The target is the manganese transport regulator from Bacillales.

Target sequence: MVISANKEKYLIEIYSNQDNEGYTRVSDLAKSLQVSVPSVSKMAKKLKDEELIEFQRYKMIKLTEKGEEVCKHLLENRHVLVQFLRYIGVDEDKVENEVKSIENTFSRDVIHLIDRFLKNTSME

Starting nanobody, numbered sequentially along its chain: EVQLVESGGGLVQPGRSLTLSCAASGFRVSGALMGWYRQAPGKQRELVAAIVLEFTYYADSVKGRFTISRDNAKNSIYLQMNSLRPEDTALYYCARLSPVLPETPVVWGQGTQVTVSS

Predicted complex (target, then binder):
């Protein structure tokens, strides 16, 4: 699935900010992303239209099963690729843009192999 | 309210082991990028270990000696520290890191002191 970089930021923040019951408040998300509440509401509508979230009572967001799976994939891919790009010498100020370019290119198996490579190389 | 509370620090002899714990409230650790930092006297805080989902990271100075882990049921992370050295003496902090601003802590604990000396 191809998701814009801005949608990805929102999904990751929703997943990371879930309370114990799996809900994320619109206001907390706005604070975390440093954007206005109307901006959060506008993006949340787009994510709902793509069946990645549901709106709950009182401006609460809940990930759908589809949305949760997307978030887990994004988080796994992003973390491994950031470490890999740093390992090969990509400048810190460019890492985010480079990750964005490649993060949906590799299968889960390839991401795990990259992670294994990084762990083995660091143990030298 | 989001909160991180570390425990398990203390005075230990070189070569011994210690396990640090960090209990989180107000969010699920299972979906978060979590890390352990340490600050030795007169030094800047440094990232020691990090965990997200099934992936881990370790600073070179601690690889093979320290292990980060997570218990989703207890909403906690741990740092198992083996083969401790005097240079591991520091105030150890649990942190939640930004998943979109790499290595940027957004929530800190109070810290727990680890002292390694004879």
């Amino acid at each position: 699935m191809v998701i814009s970089a801005n949608k990805e930021k929102y999904l990751i923040e929703i997943y990371s900010n879930q309370d114990n019951e799996g809900y994320t408040r619109v206001s907390d998300l706005a604070k975390s992303l440093q954007v206005s509440v109307p901006s959060v509401s506008k993006m949340a509508k787009k994510l709902k239209d793509e069946e990645l979230i549901e709106f709950q009572r009182y401006k609460m967001i809940k990930l759908t099963e589809k949305g949760e799976e997307v978030c887990k994939h994004l988080l796994e891919n992003r973390h491994v690729l950031v470490q890999f790009l740093r390992y090969i010498g990509v400048d810190e100020d460019k890492v985010e843009n480079e990750v964005k370019s490649i993060e949906n290119t590799f299968s889960r198996d390839v991401i795990h192999l990259i992670d294994r490579f990084l762990k083995n190389t660091s143990m030298e | 309210e989001v909160q991180l509370v570390e425990s398990g620090g203390g005075l230990v002899q070189p070569g011994r082991s210690l396990t640090l714990s960090c209990a989180a409230s107000g969010f699920r650790v299972s979906g978060a990028l979590m890390g352990w930092y340490r600050q030795a006297p007169g030094k800047q805080r440094e990232l020691v270990a990090a965990i997200v989902l099934e992936f881990t990271y370790y600073a070179d100075s601690v690889k093979g000696r320290f292990t980060i882990s997570r218990d989703n049921a207890k909403n906690s992370i741990y740092l198992q520290m083996n083969s401790l050295r005097p240079e591991d003496t520091a105030l150890y902090y649990c942190a939640r890191l930004s998943p979109v601003l790499p290595e940027t802590p957004v929530v800190w604990g109070q810290g727990t002191q680890v002292t390694v000396s004879s």

All structures and binding effects described here are computed predictions, not measurements.

Trial 1 introduces R28Q+L53W into the starting nanobody, and the variant is predicted to bind more loosely. Before mutation, R28 in CDR1 hydrogen-bonds to the backbone of the target loop at Q18, D19 and N20, while L53 in CDR2 lies against target K72, L75 and E76. Glutamine may be too short, or tryptophan too bulky, but the variant has no reliable pose to show which. The starting design remains the template, the best design so far and the basis for the next mutations.

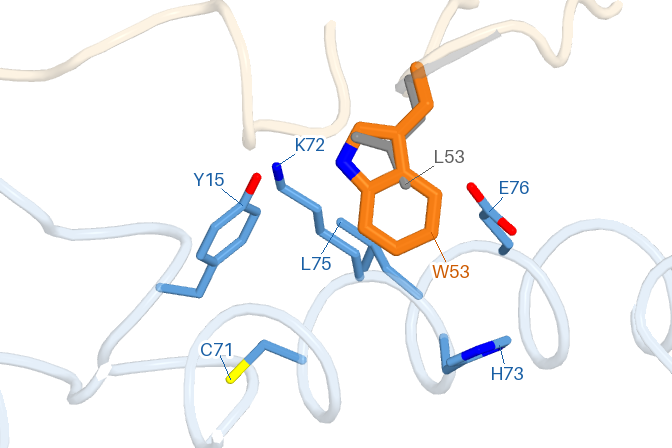
L53W overlaid on the template's pose near target K72, L75 and E76, with the old side chain gray, the new one orange and target residues blue. Each close-up shows one of several predicted models, with close polar atoms joined by dashes; the description keeps to bonds found in a majority of the models.

In trial 2, G31T+P105Y likely makes the nanobody a tighter binder than the template. G31 in CDR1 offers only a backbone hydrogen bond to target S16, whereas threonine rests against target Y15 and hydrogen-bonds to its backbone. In CDR3, P105 has no steady partner, but tyrosine reaches target K31 and S32. Both larger side chains plausibly fill unused space, outweighing some lost CDR2 packing against target E76, H79 and V80. Both mutations enter the template.

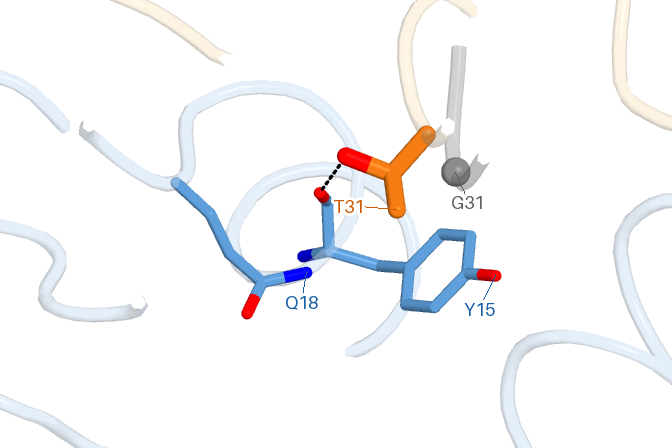
G31T beside target Y15 and Q18.

For the binder carrying T31M+Y57D in trial 3, predicted association is disfavored relative to the template. Methionine lacks the hydroxyl that suits T31 to the backbone of target Y15, and aspartate puts a charge where Y57 in CDR2 only grazes target Q83 and R86. The new contacts are uncertain, so the lost hydrogen bond is just one possible cause.

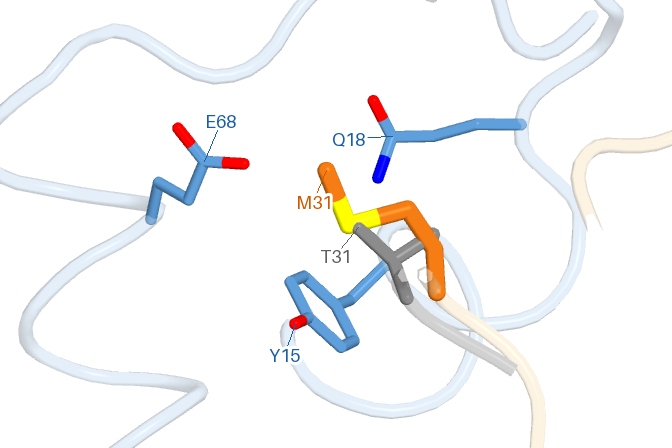
T31M near target Y15, Q18 and E68.

Trial 4, G26S+Y57F, gives a worse predicted binder. G26 in CDR1 only brushes target D19 and N20, and Y57 is similarly peripheral. These faint contacts do not explain the result, and the variant cannot be placed with confidence.

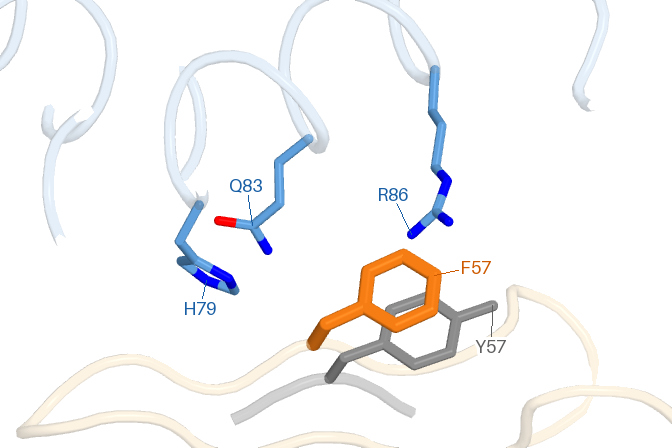
Y57F near target H79, Q83 and R86.

Once L101W+Y105W is introduced in trial 5, the nanobody is expected to hold the target more loosely. In CDR3, L101 lies against target L33 and Q34, but W101 meets target E96 instead. W105 gives up the tyrosine's packing against target K31 and S32 and finds no steady replacement. CDR2 gains some contact with target L75, H79 and V80, apparently too little to make up for leaving the target's K31 to Q34 stretch.

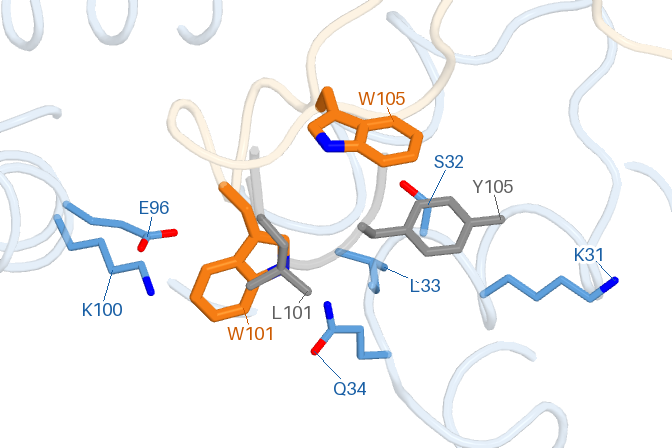
L101W+Y105W with target K31 to Q34, E96 and K100.

In trial 6, R28Q+Y57W likely yields a looser binder than the template. It replaces the arginine that holds the target's Q18 to N20 loop and enlarges a ring at the interface edge, and no dependable pose emerges. R28Q has now appeared in two unfavorable pairs, which suggests that arginine matters here without isolating its effect.

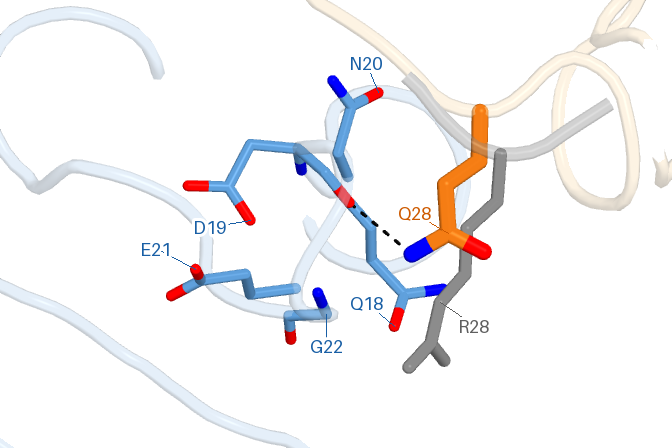
R28Q beside the target loop from Q18 to G22.

With P99W+V100N in trial 7, computed association is less favorable than for the template. P99 in CDR3 nestles against target I12, E13 and S16, and its backbone hydrogen-bonds to target R78. Its neighbor V100 contacts target K9, I12, E13 and L33. The variant's placement is unresolved, but tryptophan may crowd this site and remove proline's rigidity, while polar asparagine is a poor match for the target's isoleucine and leucine.

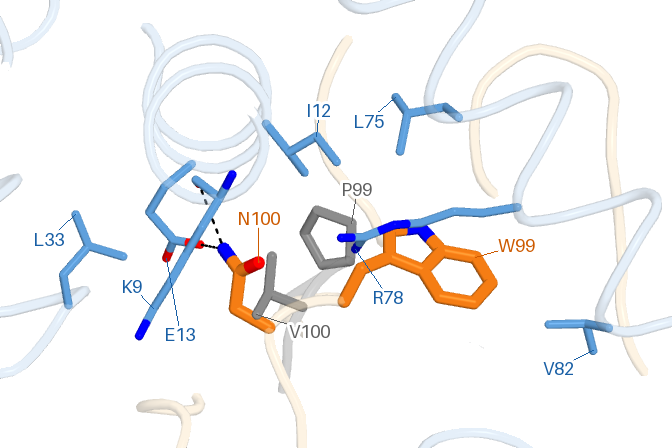
P99W+V100N among target K9, I12, E13, L33 and R78.

Trial 8, V52R+Y57H, produces a far worse binder in the prediction. In the template, V52 in CDR2 just reaches target L75, and Y57 makes little contact. With so little to lose, the penalty may come from what is added, perhaps a long, positive arginine beside the target helix. No trustworthy pose is available to confirm this.

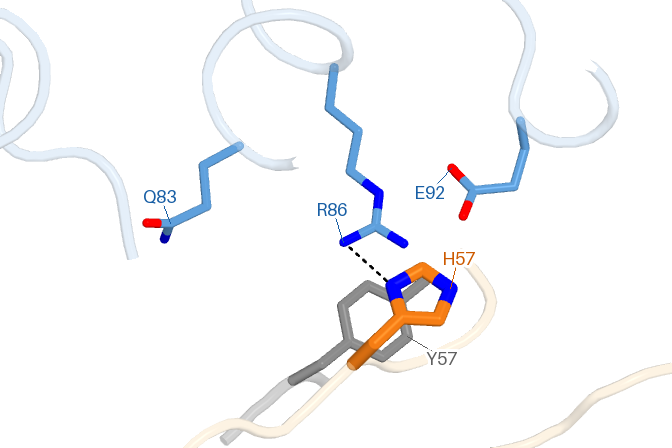
Y57H near target Q83, R86 and E92.

Once S98T+V100A is made in trial 9, the nanobody is predicted to bind far more loosely. S98 in CDR3 hydrogen-bonds to target E13. Threonine keeps the hydroxyl but adds a methyl group that could disturb its geometry, while alanine trims away much of the surface that V100 presents to target I12 and L33. The new contacts are unknown, but so large a loss from such modest changes suggests a close fit.

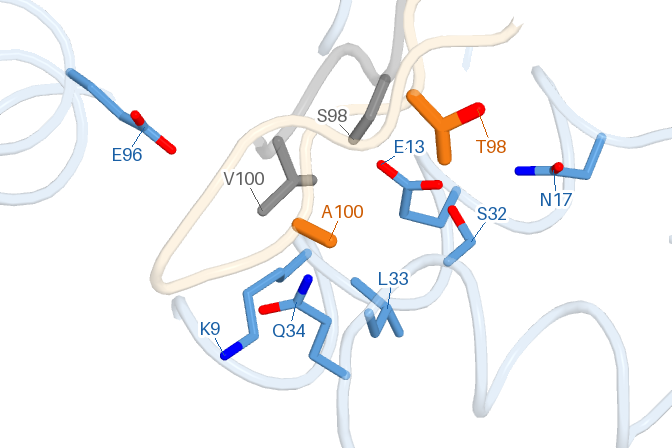
S98T+V100A overlaid on the template's pose near target K9, E13, N17 and L33.

In trial 10, S98R+V100W likely makes a much looser binder than the template. Arginine could in principle pair with target E13, but both replacements are far larger than the serine and valine that contact that residue. Crowding is a reasonable inference, although the model settles on no clear arrangement. Position 100 has now fared badly with smaller, larger and more polar side chains, always alongside another mutation.

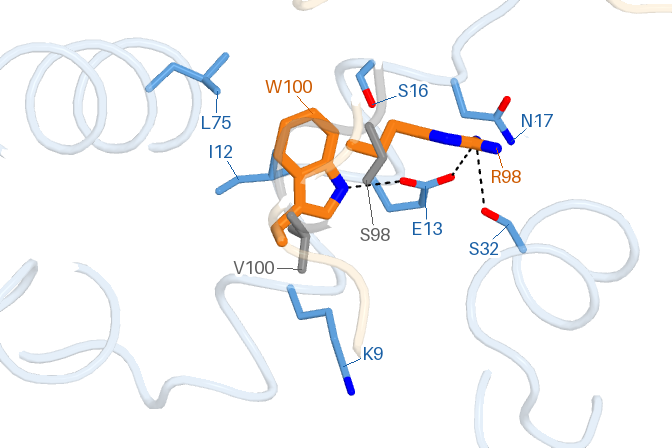
S98R+V100W among target K9, I12, E13, S16 and N17.

For the binder carrying G26N+V52E in trial 11, predicted association is strongly favored over the template. Where valine only skims target L75, glutamate packs against it and hydrogen-bonds to target H79. Its methylene groups suit the leucine, and its carboxylate suits the histidine. N26 stays as marginal to target D19 and N20 as glycine is, although the binder's nearby R28 gains a hydrogen bond to target Q18. The direct contacts point toward E52, but an indirect contribution from N26 cannot be excluded. Both mutations join the template.

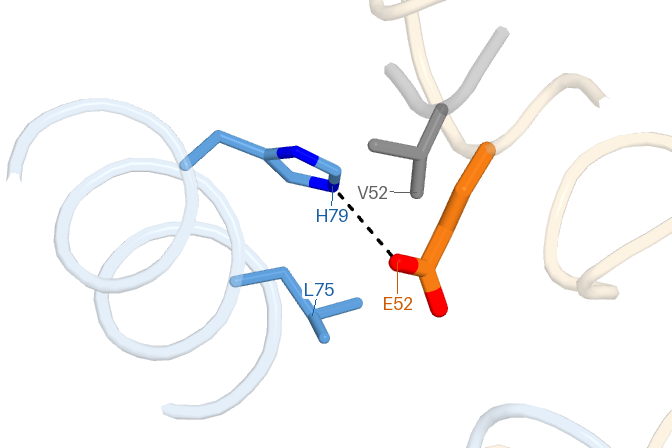
V52E beside target L75 and H79.

Trial 12, L101H+T104V, gives a better predicted binder. Histidine preserves leucine's packing against target L33 and Q34 and adds a hydrogen bond to the L33 backbone. Unlike the bulkier tryptophan of trial 5, it stays on this patch, which may account for the gain. CDR3 position 104 makes only glancing contact with target Q34 as either threonine or valine, and its share is unknown. Both mutations are carried forward.

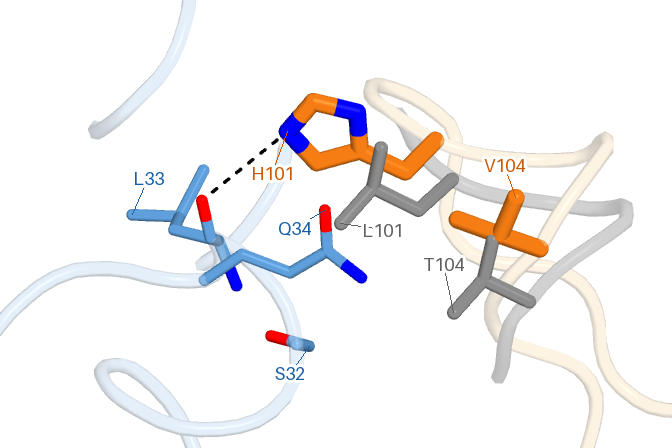
L101H+T104V beside target S32, L33 and Q34.

With L53Y+F55Q in place in trial 13, the nanobody is expected to bind much more loosely. In the template, L53 touches target Y15 and L75, and F55 lies along target E76 and H79. Tyrosine may be too large at position 53, as tryptophan may be in trial 1, and glutamine removes an aromatic packing surface. The variant's own contacts cannot be assigned reliably.

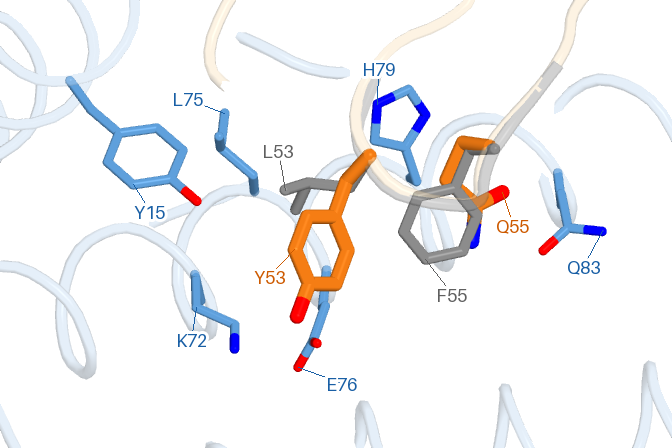
L53Y+F55Q overlaid on the template's pose near target Y15, L75, E76 and H79.

In trial 14, R28I+S98I likely leaves the nanobody a far looser binder than the template. R28 hydrogen-bonds to target Q18 and the D19 backbone and leans on N20, while S98 bonds to target E13. No convincing pose is found, but an isoleucine side chain cannot form hydrogen bonds, so it probably suits neither polar site.

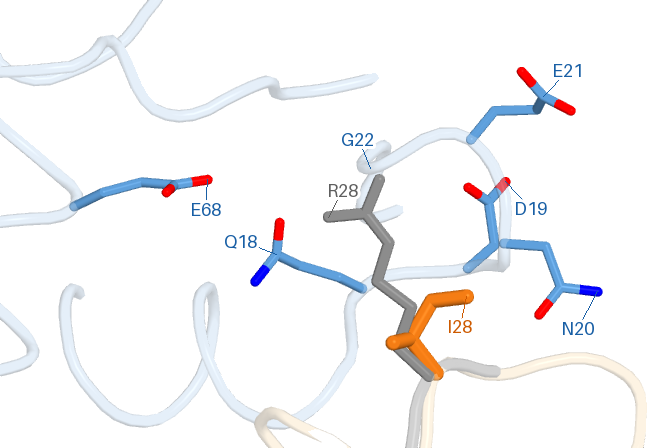
R28I overlaid on the template's pose beside target Q18 to G22 and E68.

For the P99E+Y105Q variant of trial 15, computed association is strongly disfavored relative to the template. Glutamate replaces the compact proline ring next to target I12 and E13, where it may be repelled by the target's own carboxylate. Glutamine removes the aromatic ring that covers target K31 and S32. Without a well-defined pose, either or both could be responsible.

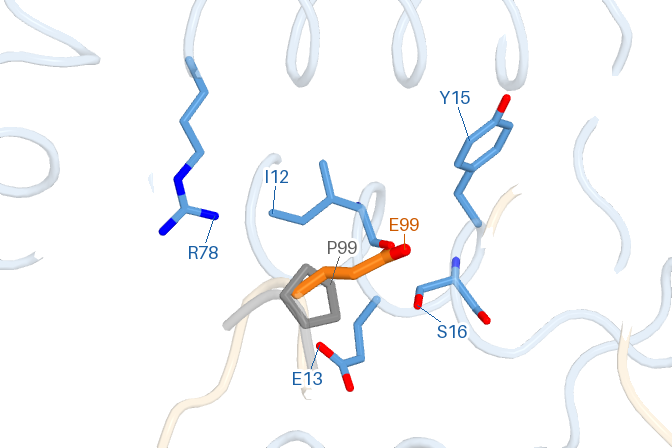
P99E overlaid on the template's pose near target I12, E13, S16 and R78.

The best design overall is that of trial 12, which carries G26N+G31T+V52E+L101H+T104V+P105Y. It is predicted to bind far better than the starting nanobody, and its interface is modelled with confidence.

Final sequence: EVQLVESGGGLVQPGRSLTLSCAASNFRVSTALMGWYRQAPGKQRELVAAIELEFTYYADSVKGRFTISRDNAKNSIYLQMNSLRPEDTALYYCARLSPVHPEVYVVWGQGTQVTVSS

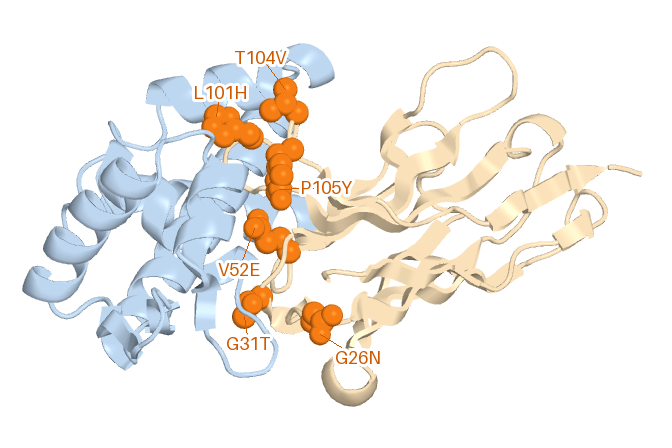
The final complex, with the target pale blue, the binder pale orange and the side chains that differ from the start shown as orange spheres.

The predictions favor a binder with a compact CDR3 segment against the target helix bearing I12 and E13: a small hydrogen-bonding serine at 98, proline at 99 and a modest hydrophobe, valine, at 100. Histidine at 101 and tyrosine at 105 extend the contact across target K31 to Q34. In CDR1, they favor arginine at 28 for the target's Q18 to N20 loop and threonine at 31 for target Y15. In CDR2, they favor glutamate at 52 for target L75 and H79, with leucine at 53 and phenylalanine at 55 covering the same helix. Binder positions 26, 57 and 104 make little direct contact, although no pair that replaces Y57 helps.

Because all mutations come in pairs, preferences at single positions remain inferences. With that limit, the predictions argue against resizing or charging binder residues 98 to 100, placing bulky aromatics at 53 or 101, putting arginine at 52, replacing the tyrosine at 105, and removing the hydrogen-bonding groups at 28, 31 and 98.